The target is a PepSY domain-containing protein from Nitrospira, possibly a single domain of it. Its binding site combines a helical surface with a neighbouring loop and strand.

Target sequence: MGLTFRRRGGRVLAALLALAWEVGPPPLWANPAQDRLAAMSEVERSEALAVFVESGGHSCRTVARTFFQGEDAKGNVFWDVECTGGESYVVVIKNDVPGSTRVMTCRRLRAVAGAGCFKKLE

Starting design, a 92-residue minibinder: DEEEIKKLFEKLMKKHASSSGGSFMKKIKKAAEAAAADDDDGDGKNSPYSVLYNLIKRFPNDSPEELYEKFKNIMSVFSPKDIIKMLKKLLQ

The predicted pose of the binder on its target:
């Protein structure tokens, strides 16, 4: 891994400044709903995500596991939910003023975005 | 905002407890359906009304205090202004 840092390096100081540029207050497009979800206990979060899945018109009586896929470039966050005895879902918390939530099956996510559930976003 | 939300939630739970035949739950469900009709993204978007409806439905044996703690956590994804608007509309 040598000093490739210097080879990219005129921009590495700029990248550190870009990190410092980001180190100030959170960006205005930060996702407050994600901050709240991340602060919950696993039990509390599972309950919240199950309620969101059901609010999207699906059934989820018991959560077997949840998984944080990550955040996209717009700040939308993706939480996966495995419902015991049923399908798995992704809950998308949009980075917008109302905190819009969307729900789709993991099968639909794979079909429309080529992404898998229960693995980190690329 | 949190004190107002708590007071409105307590009023709503009293109205829910005094309703018969699930009439207040039907009111919440109809409000959730009306909110969904106004937003047509096709991805199963949630509204505060639909989240509230499913919260109450999922935990029918919780005391109002227990349900309020879940309500606080789950509804925190929505803005306080939207939560207050929803609660006031349901209490009309």
């Amino acid at each position: 891994m040598g000093l490739t840092f210097r080879r990219r390096g005129g921009r590495v100081l700029a990248a550190l400044l870009a990190l410092a540029w980001e180190v100030g207050p959170p960006p205005l497009w930060a996702n407050p709903a994600q901050d709240r979800l991340a602060a919950m206990s696993e039990v509390e979060r599972s309950e919240a995500l199950a309620v969101f899945v059901e609010s999207g018109g699906h059934s989820c009586r018991t959560v077997a596991r949840t998984f944080f896929q990550g955040e996209d470039a717009k700040g939308n966050v993706f939480w996966d939910v495995e419902c015991t005895g049923g399908e798995s879902y992704v809950v998308v918390i949009k980075n917008d003023v109302p905190g819009s939530t969307r729900v789709m099956t993991c099968r639909r996510l794979r079909a429309v975005a080529g992404a898998g559930c229960f693995k980190k976003l690329e | 905002d949190e004190e107002e939300i708590k007071k409105l939630f307590e009023k709503l739970m009293k109205k829910h407890a005094s309703s018969s035949g699930g009439s207040f739950m039907k009111k919440i469900k109809k409000a959730a359906e009306a909110a969904a009709a106004d937003d047509d993204d096709g991805d199963g978007k949630n509204s505060p009304y639909s989240v509230l409806y499913n919260l109450i439905k999922r935990f029918p044996n919780d005391s109002p205090e227990e349900l309020y703690e879940k309500f606080k956590n789950i509804m925190s994804v929505f803005s306080p202004k939207d939560i207050i608007k929803m609660l006031k509309k349901l209490l009309q």

The helical surface runs from target Ala33 to Gly56, and the loop and strand from Val97 to Val103. Every structure here is modelled, and every statement about binding is a prediction drawn from the modelled interface. Each candidate modifies the current lead, the best design so far. Edited residues always belong to the binder, and the partners they contact belong to the target.

The opening candidate combines D41T, N54Q, L55G and F59Q. Asp41 pairs with Arg102, Asn54 hydrogen-bonds to Ser55, Leu55 grazes Val51, and Phe59 rests on Glu47. Affinity is expected to fall sharply. No reliable pose emerges; glycine may destabilize the binder's third helix, but the edits cannot be separated.

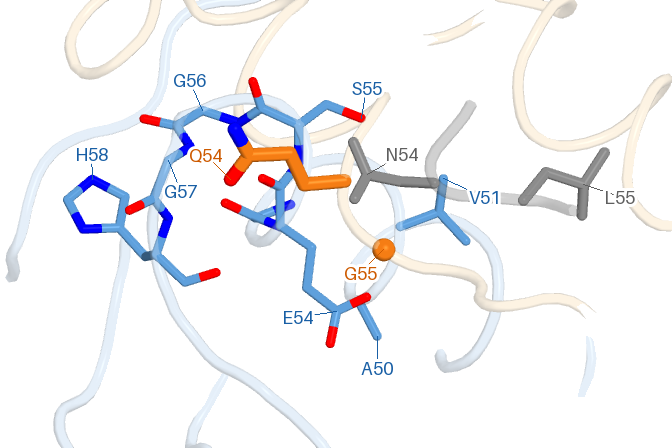
N54Q and L55G overlaid on the earlier pose near target Val51, Glu54 and Ser55, with old side chains gray, new ones orange and target residues blue. Dashes in these pictures mark polar contacts in a single prediction; the description keeps to bonds found in a majority of the models.

L55I and I74V alter the leucine beside Val51 and an isoleucine lying against Ala48, Val51 and Phe52. The pair is expected to reduce affinity. Ile55 packs on Val51 and Val74 keeps the same partners, though the smaller valine may fill this hydrophobic patch less well.

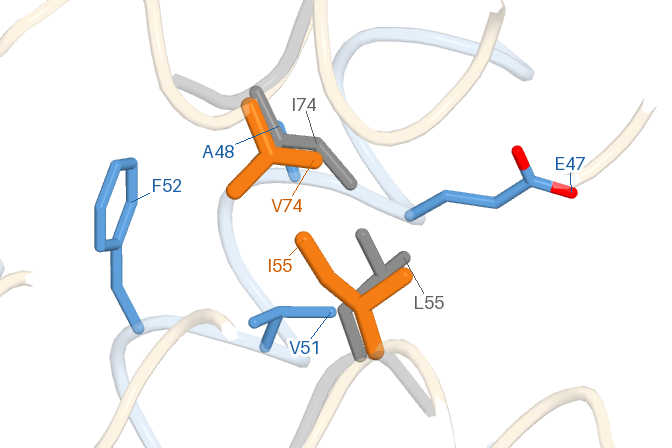
I74V and L55I beside target Ala48, Val51 and Phe52.

N73K replaces an asparagine resting on Met40, while M86L changes a residue with no stable contact. Predicted affinity is essentially unchanged, and the current lead stays. Lys73 forms a salt bridge with Glu44, perhaps only offsetting the lost packing.

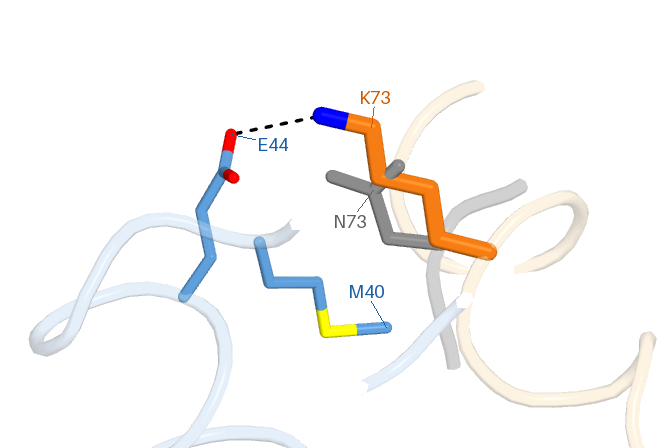
N73K near target Met40 and Glu44.

Next come S50A and R58M. The Ser50 backbone hydrogen-bonds to Ser55, while Arg58 pairs with Glu54 and bonds to the backbone of Cys60 and Arg61. Little change in affinity is expected, and neither edit is kept. Ala50 retains the backbone bond, and Met58 packs on Ala50, Val51 and Glu54 of the target, possibly compensating for the polar contacts.

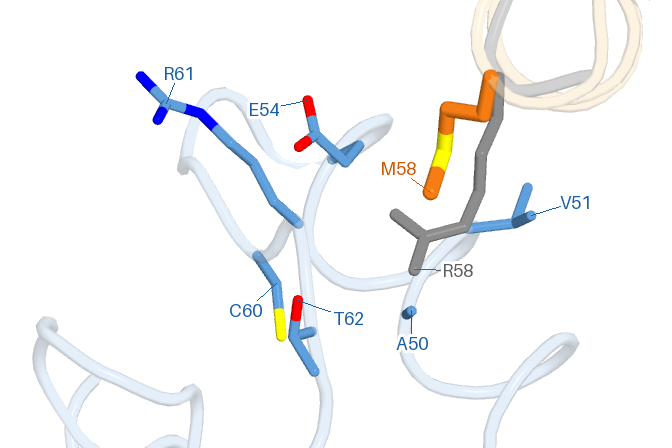
R58M among target Ala50, Val51 and Glu54.

K45S, N54A and D82E replace a lysine lying against the like-charged Arg102, the asparagine bonded to Ser55, and an aspartate brushing Pro98. This candidate is expected to enhance affinity and becomes the current lead. Ala54 packs on Glu54 and Ser55, and binder Asn46 gains a hydrogen bond to Ser55. Helix-favoring alanine may suit this close approach, though the credit is shared.

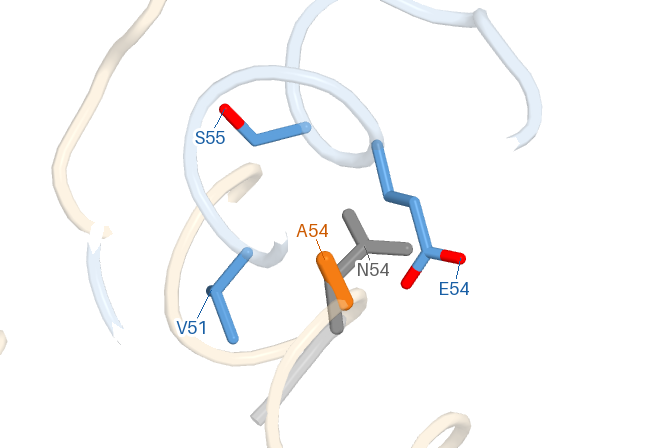
N54A facing target Glu54 and Ser55.

I74M and V77A change the isoleucine on the hydrophobic patch and a valine touching Ala33 and Phe52. Lower affinity is expected. Met74 keeps its partners, but Ala77 no longer reaches Ala33, suggesting that the patch is underfilled.

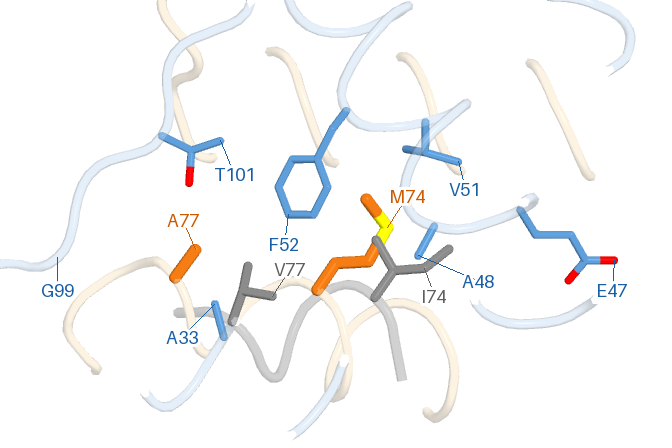
V77A and I74M near target Ala33, Val51 and Phe52.

In L55W with S76V, the leucine being replaced packs on Val51, and the serine contacts Arg36, partly through a backbone hydrogen bond. A large reduction in affinity is predicted. Val76 packs on Ala33 and Arg36 without that bond, and Trp55 only skims Val51, perhaps too bulky to settle there.

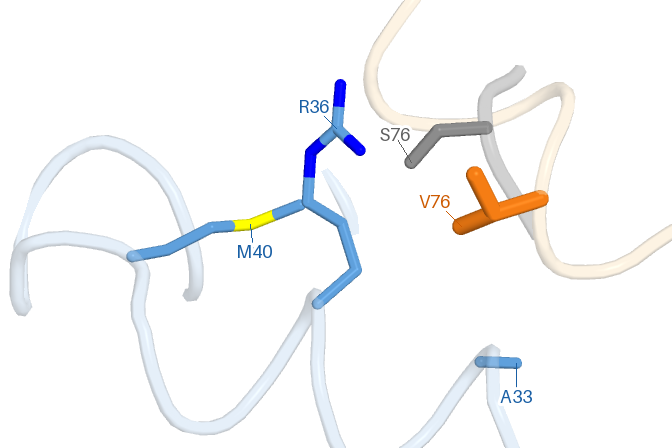
S76V beside target Ala33 and Arg36.

S45P and I74L replace a serine grazing Ser55 and the isoleucine on the patch. Together they are expected to reduce affinity. Leu74 keeps the same partners, while binder Asn46 loses its bond to the Gly56 backbone, possibly because proline constrains the loop.

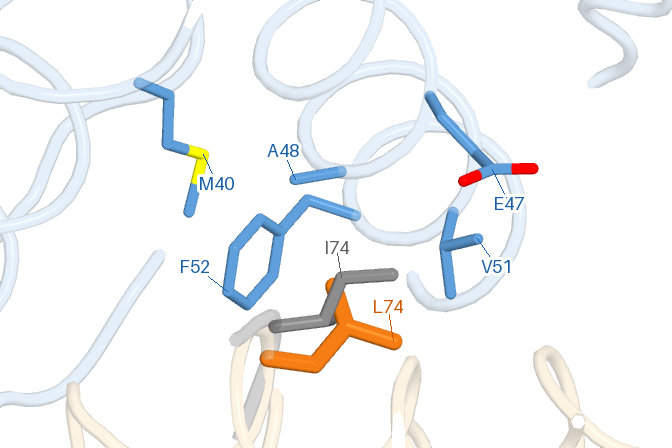
I74L against target Ala48, Val51 and Phe52.

G42S, S45K, D62L and L87M involve residues with no stable contact, apart from Ser45 lightly touching Ser55. The combination is expected to enhance affinity and takes over as the current lead. Lys45 returns to Arg102, Ser42 brushes Arg108, and binder Lys70 gains a salt bridge with Glu47. The restored lysine suggests that its charge is tolerable, although the source of the gain is unresolved.

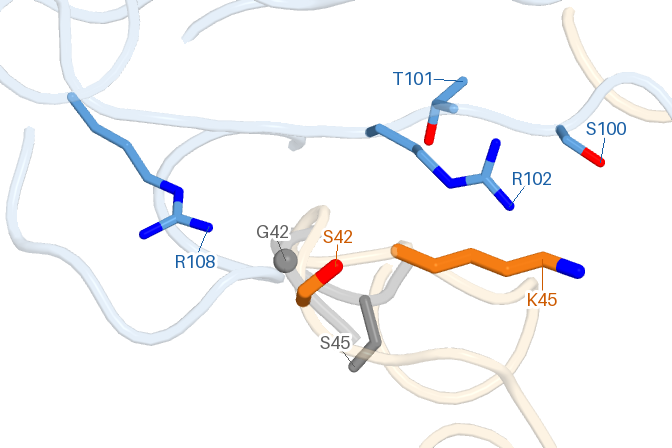
S45K and G42S near target Arg102 and Arg108.

R58Q, F78Y and S79R alter the arginine paired with Glu54, a phenylalanine on Gly99, and a serine skimming Val97 and Pro98. Affinity is expected to decline. Arg79 packs on Val97 and Pro98, but Gln58 and Tyr78 make only glancing contacts. Glutamine seems to supply neither arginine's bonds nor methionine's packing.

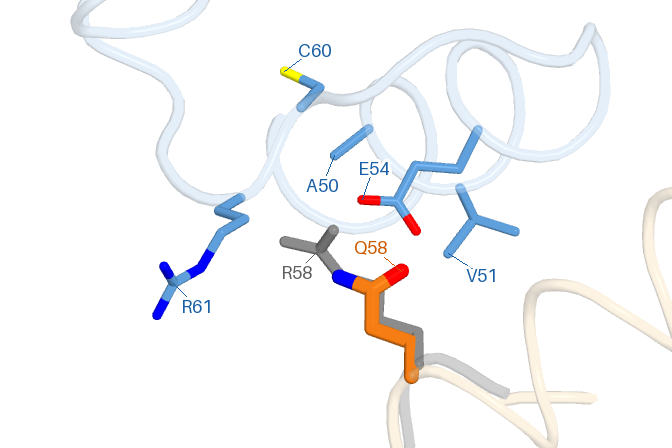
R58Q near target Glu54, Cys60 and Arg61.

D43G removes an aspartate that now only brushes Arg102 and Val103, and L67F replaces a leucine with no stable contact. Enhanced affinity is expected, so both are carried forward in the current lead. Their own contacts hardly change, though binder Leu55 packs on Val51. Loop freedom or internal packing might contribute, but the contacts leave the gain largely unexplained.

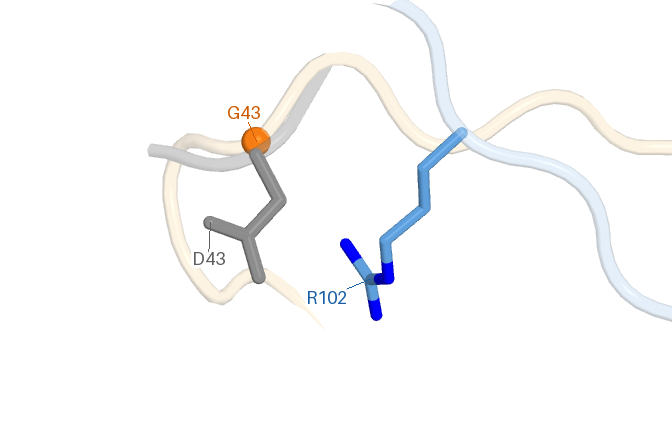
D43G near target Arg102.

G44W, S79Y and E82L follow. Gly44 and Ser79 make backbone hydrogen bonds with Val103 and Pro98 respectively, and Glu82 packs on Pro98. The set is expected to reduce affinity. Trp44 gains broad packing, including His58, Tyr89 and Met104, yet both Pro98 contacts vanish and binder Asn46 loses a bond to Thr101. The added surface apparently fails to repay those losses.

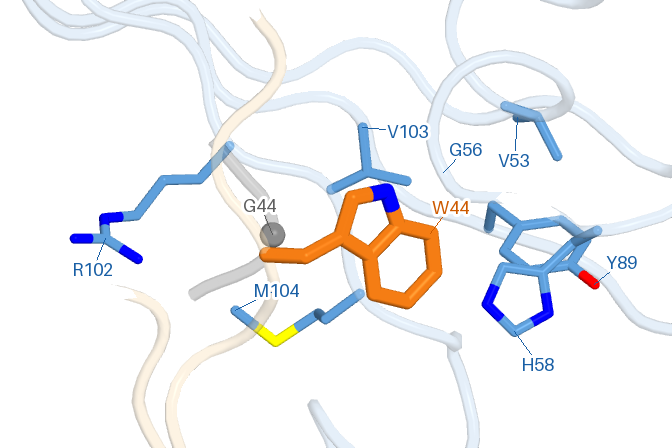
G44W among target His58, Tyr89, Val103 and Met104.

G44D, K45Y and I74L change the glycine bonded to Val103, the lysine on Arg102 and the isoleucine on the patch. Predicted affinity drops steeply. Asp44 adds a hydrogen bond to His58 and Tyr45 stays on Arg102, but Leu74 loses Phe52, which may matter more.

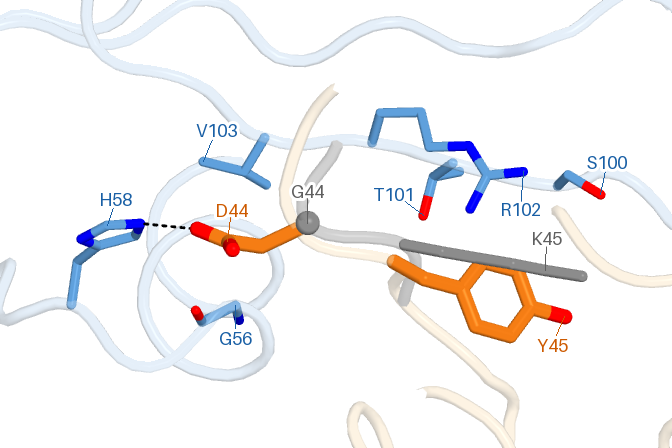
G44D and K45Y near target His58, Arg102 and Val103.

K45R, R58Y and N73Q replace residues contacting Arg102, Glu54 and Met40 respectively. Weaker binding is expected. Gln73 adds a bond to the Glu44 backbone, but Arg45 puts its charge close to Arg102, and Tyr58 gives up the salt bridge while still bonding to Arg61. Both electrostatic changes could contribute.

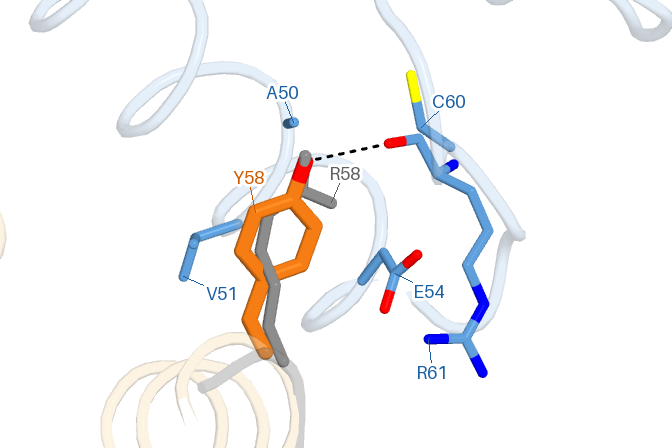
R58Y beside target Val51, Glu54 and Arg61.

S50E, A54F, L55F and E82W enlarge residues that rest on Ser55, Glu54, Val51 and Pro98 respectively. They are expected to reduce affinity greatly. Phe54 and Trp82 keep their partners, but the bonds from binder Gly44 to Val103 and Asn46 to Ser55 disappear, as does Ile74's packing on Phe52. The extra bulk plausibly displaces the binder.

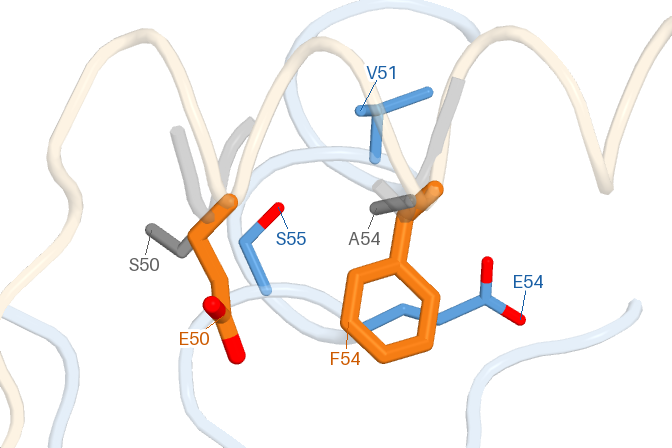
A54F and S50E facing target Glu54 and Ser55.

G44S, S50A and I74L act on the residues meeting Val103, Ser55 and the hydrophobic patch. Affinity is expected to be much lower. All three keep their partners, yet binder Phe78, Ser79 and Glu82 lose hold of Pro98 and Gly99, hinting at a shift in the pose.

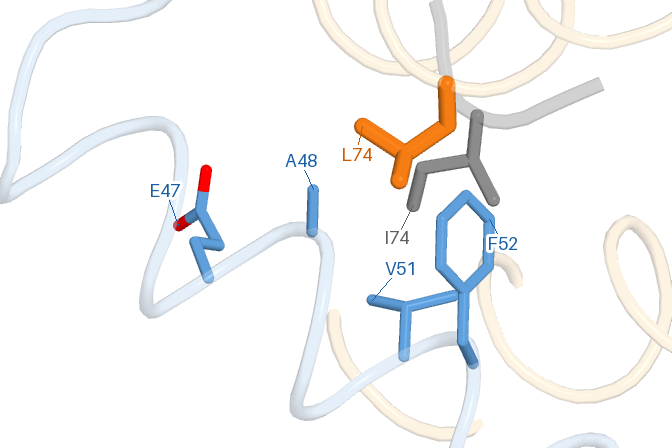
I74L beside target Ala48, Val51 and Phe52.

Another candidate carries D41E, N46S, I74M and E82D. Asp41 now has no stable contact, Asn46 bonds to Phe52, Ser55 and Thr101, Ile74 covers the patch, and Glu82 touches Pro98. A large loss of affinity is expected. Glu41 gains salt bridges with Lys94 and Arg102, but Ser46 loses the Phe52 bond and one to Thr101, and contacts with Pro98 and Gly99 lapse. Serine is probably too short to span helix and strand as well.

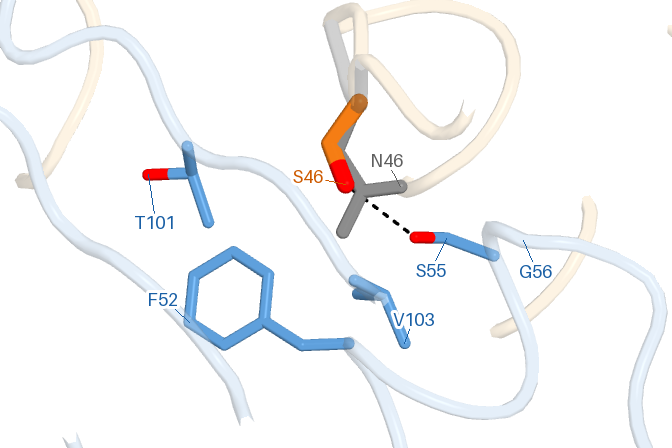
N46S between target Phe52, Ser55 and Thr101.

K45L, K70N, S76V and E82D replace the lysine on Arg102, the lysine paired with Glu47, a serine grazing Arg36 and Met40, and the glutamate on Pro98. The edits are expected to reduce affinity severely. Leu45 and Val76 pack on Arg102 and Arg36, but Asn70 loses contact. Although binder Arg58 picks up Glu47, the hold on Pro98 and Gly99 loosens, a possible cause.

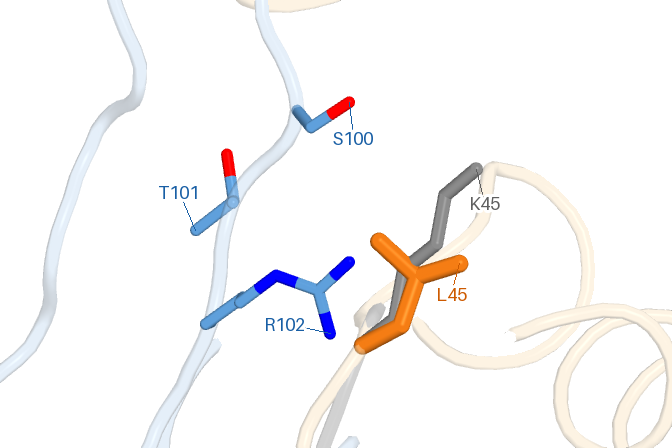
K45L against target Arg102.

G44D, K45Y, N73D and E82H change residues touching Val103, Arg102, Met40 and Pro98 respectively. Reduced affinity is expected. Tyr45 and His82 retain their partners, but Asp44 loses the backbone bond, and Asp73 sits near Glu44, where repulsion is likely.

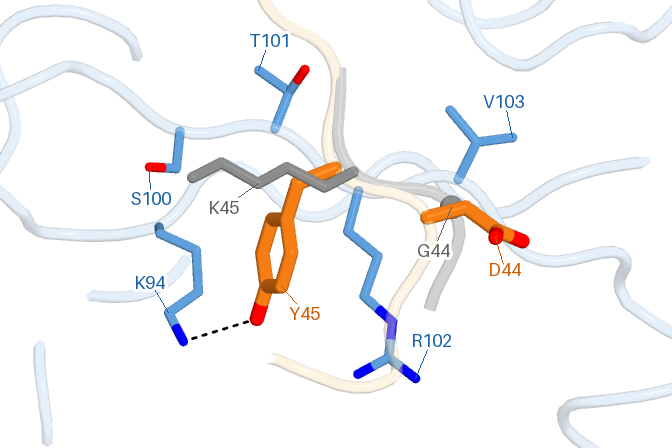
G44D and K45Y beside target Ser100, Arg102 and Val103.

The best design overall is the one that acquired D43G and L67F. It also carries G42S, N54A, D62L, D82E and L87M, with Lys45 restored. Its modelled interface is confident, and its predicted affinity is far above that of the start.

Final design: DEEEIKKLFEKLMKKHASSSGGSFMKKIKKAAEAAAADDDDSGGKNSPYSVLYALIKRFPNLSPEEFYEKFKNIMSVFSPKEIIKMMKKLLQ

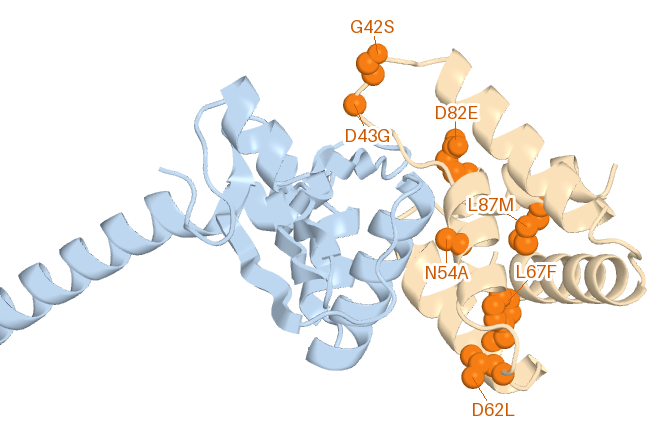
The final complex, with the target pale blue, the binder pale orange and side chains that differ from the start as orange spheres.

The predictions favor a binder that covers the target's hydrophobic helical patch while bonding to its strand, with the caution that no edit is tested alone. Binder Ile74, Val77, Val51 and Leu55 supply medium-sized aliphatic packing around target Val51 and Phe52, and every candidate replacing Ile74 or Leu55 lowers predicted affinity. In the binder's loop, the models favor Gly44 for the backbone bond to Val103, Lys45 along Arg102, and the Asn46 amide linking Ser55 to Thr101. Small residues suit binder positions 50 and 54, facing Ser55.

At the edges, binder Arg58 and Lys70 complement Glu54 and Glu47, although methionine appears tolerated at 58. Binder Phe78, Ser79 and Glu82 hold the Pro98 and Gly99 loop through packing and a backbone bond. The predictions disfavor aromatic bulk at binder positions 54 and 55, valine at 76, an acid at 73, and new peripheral contacts gained at the expense of these anchors.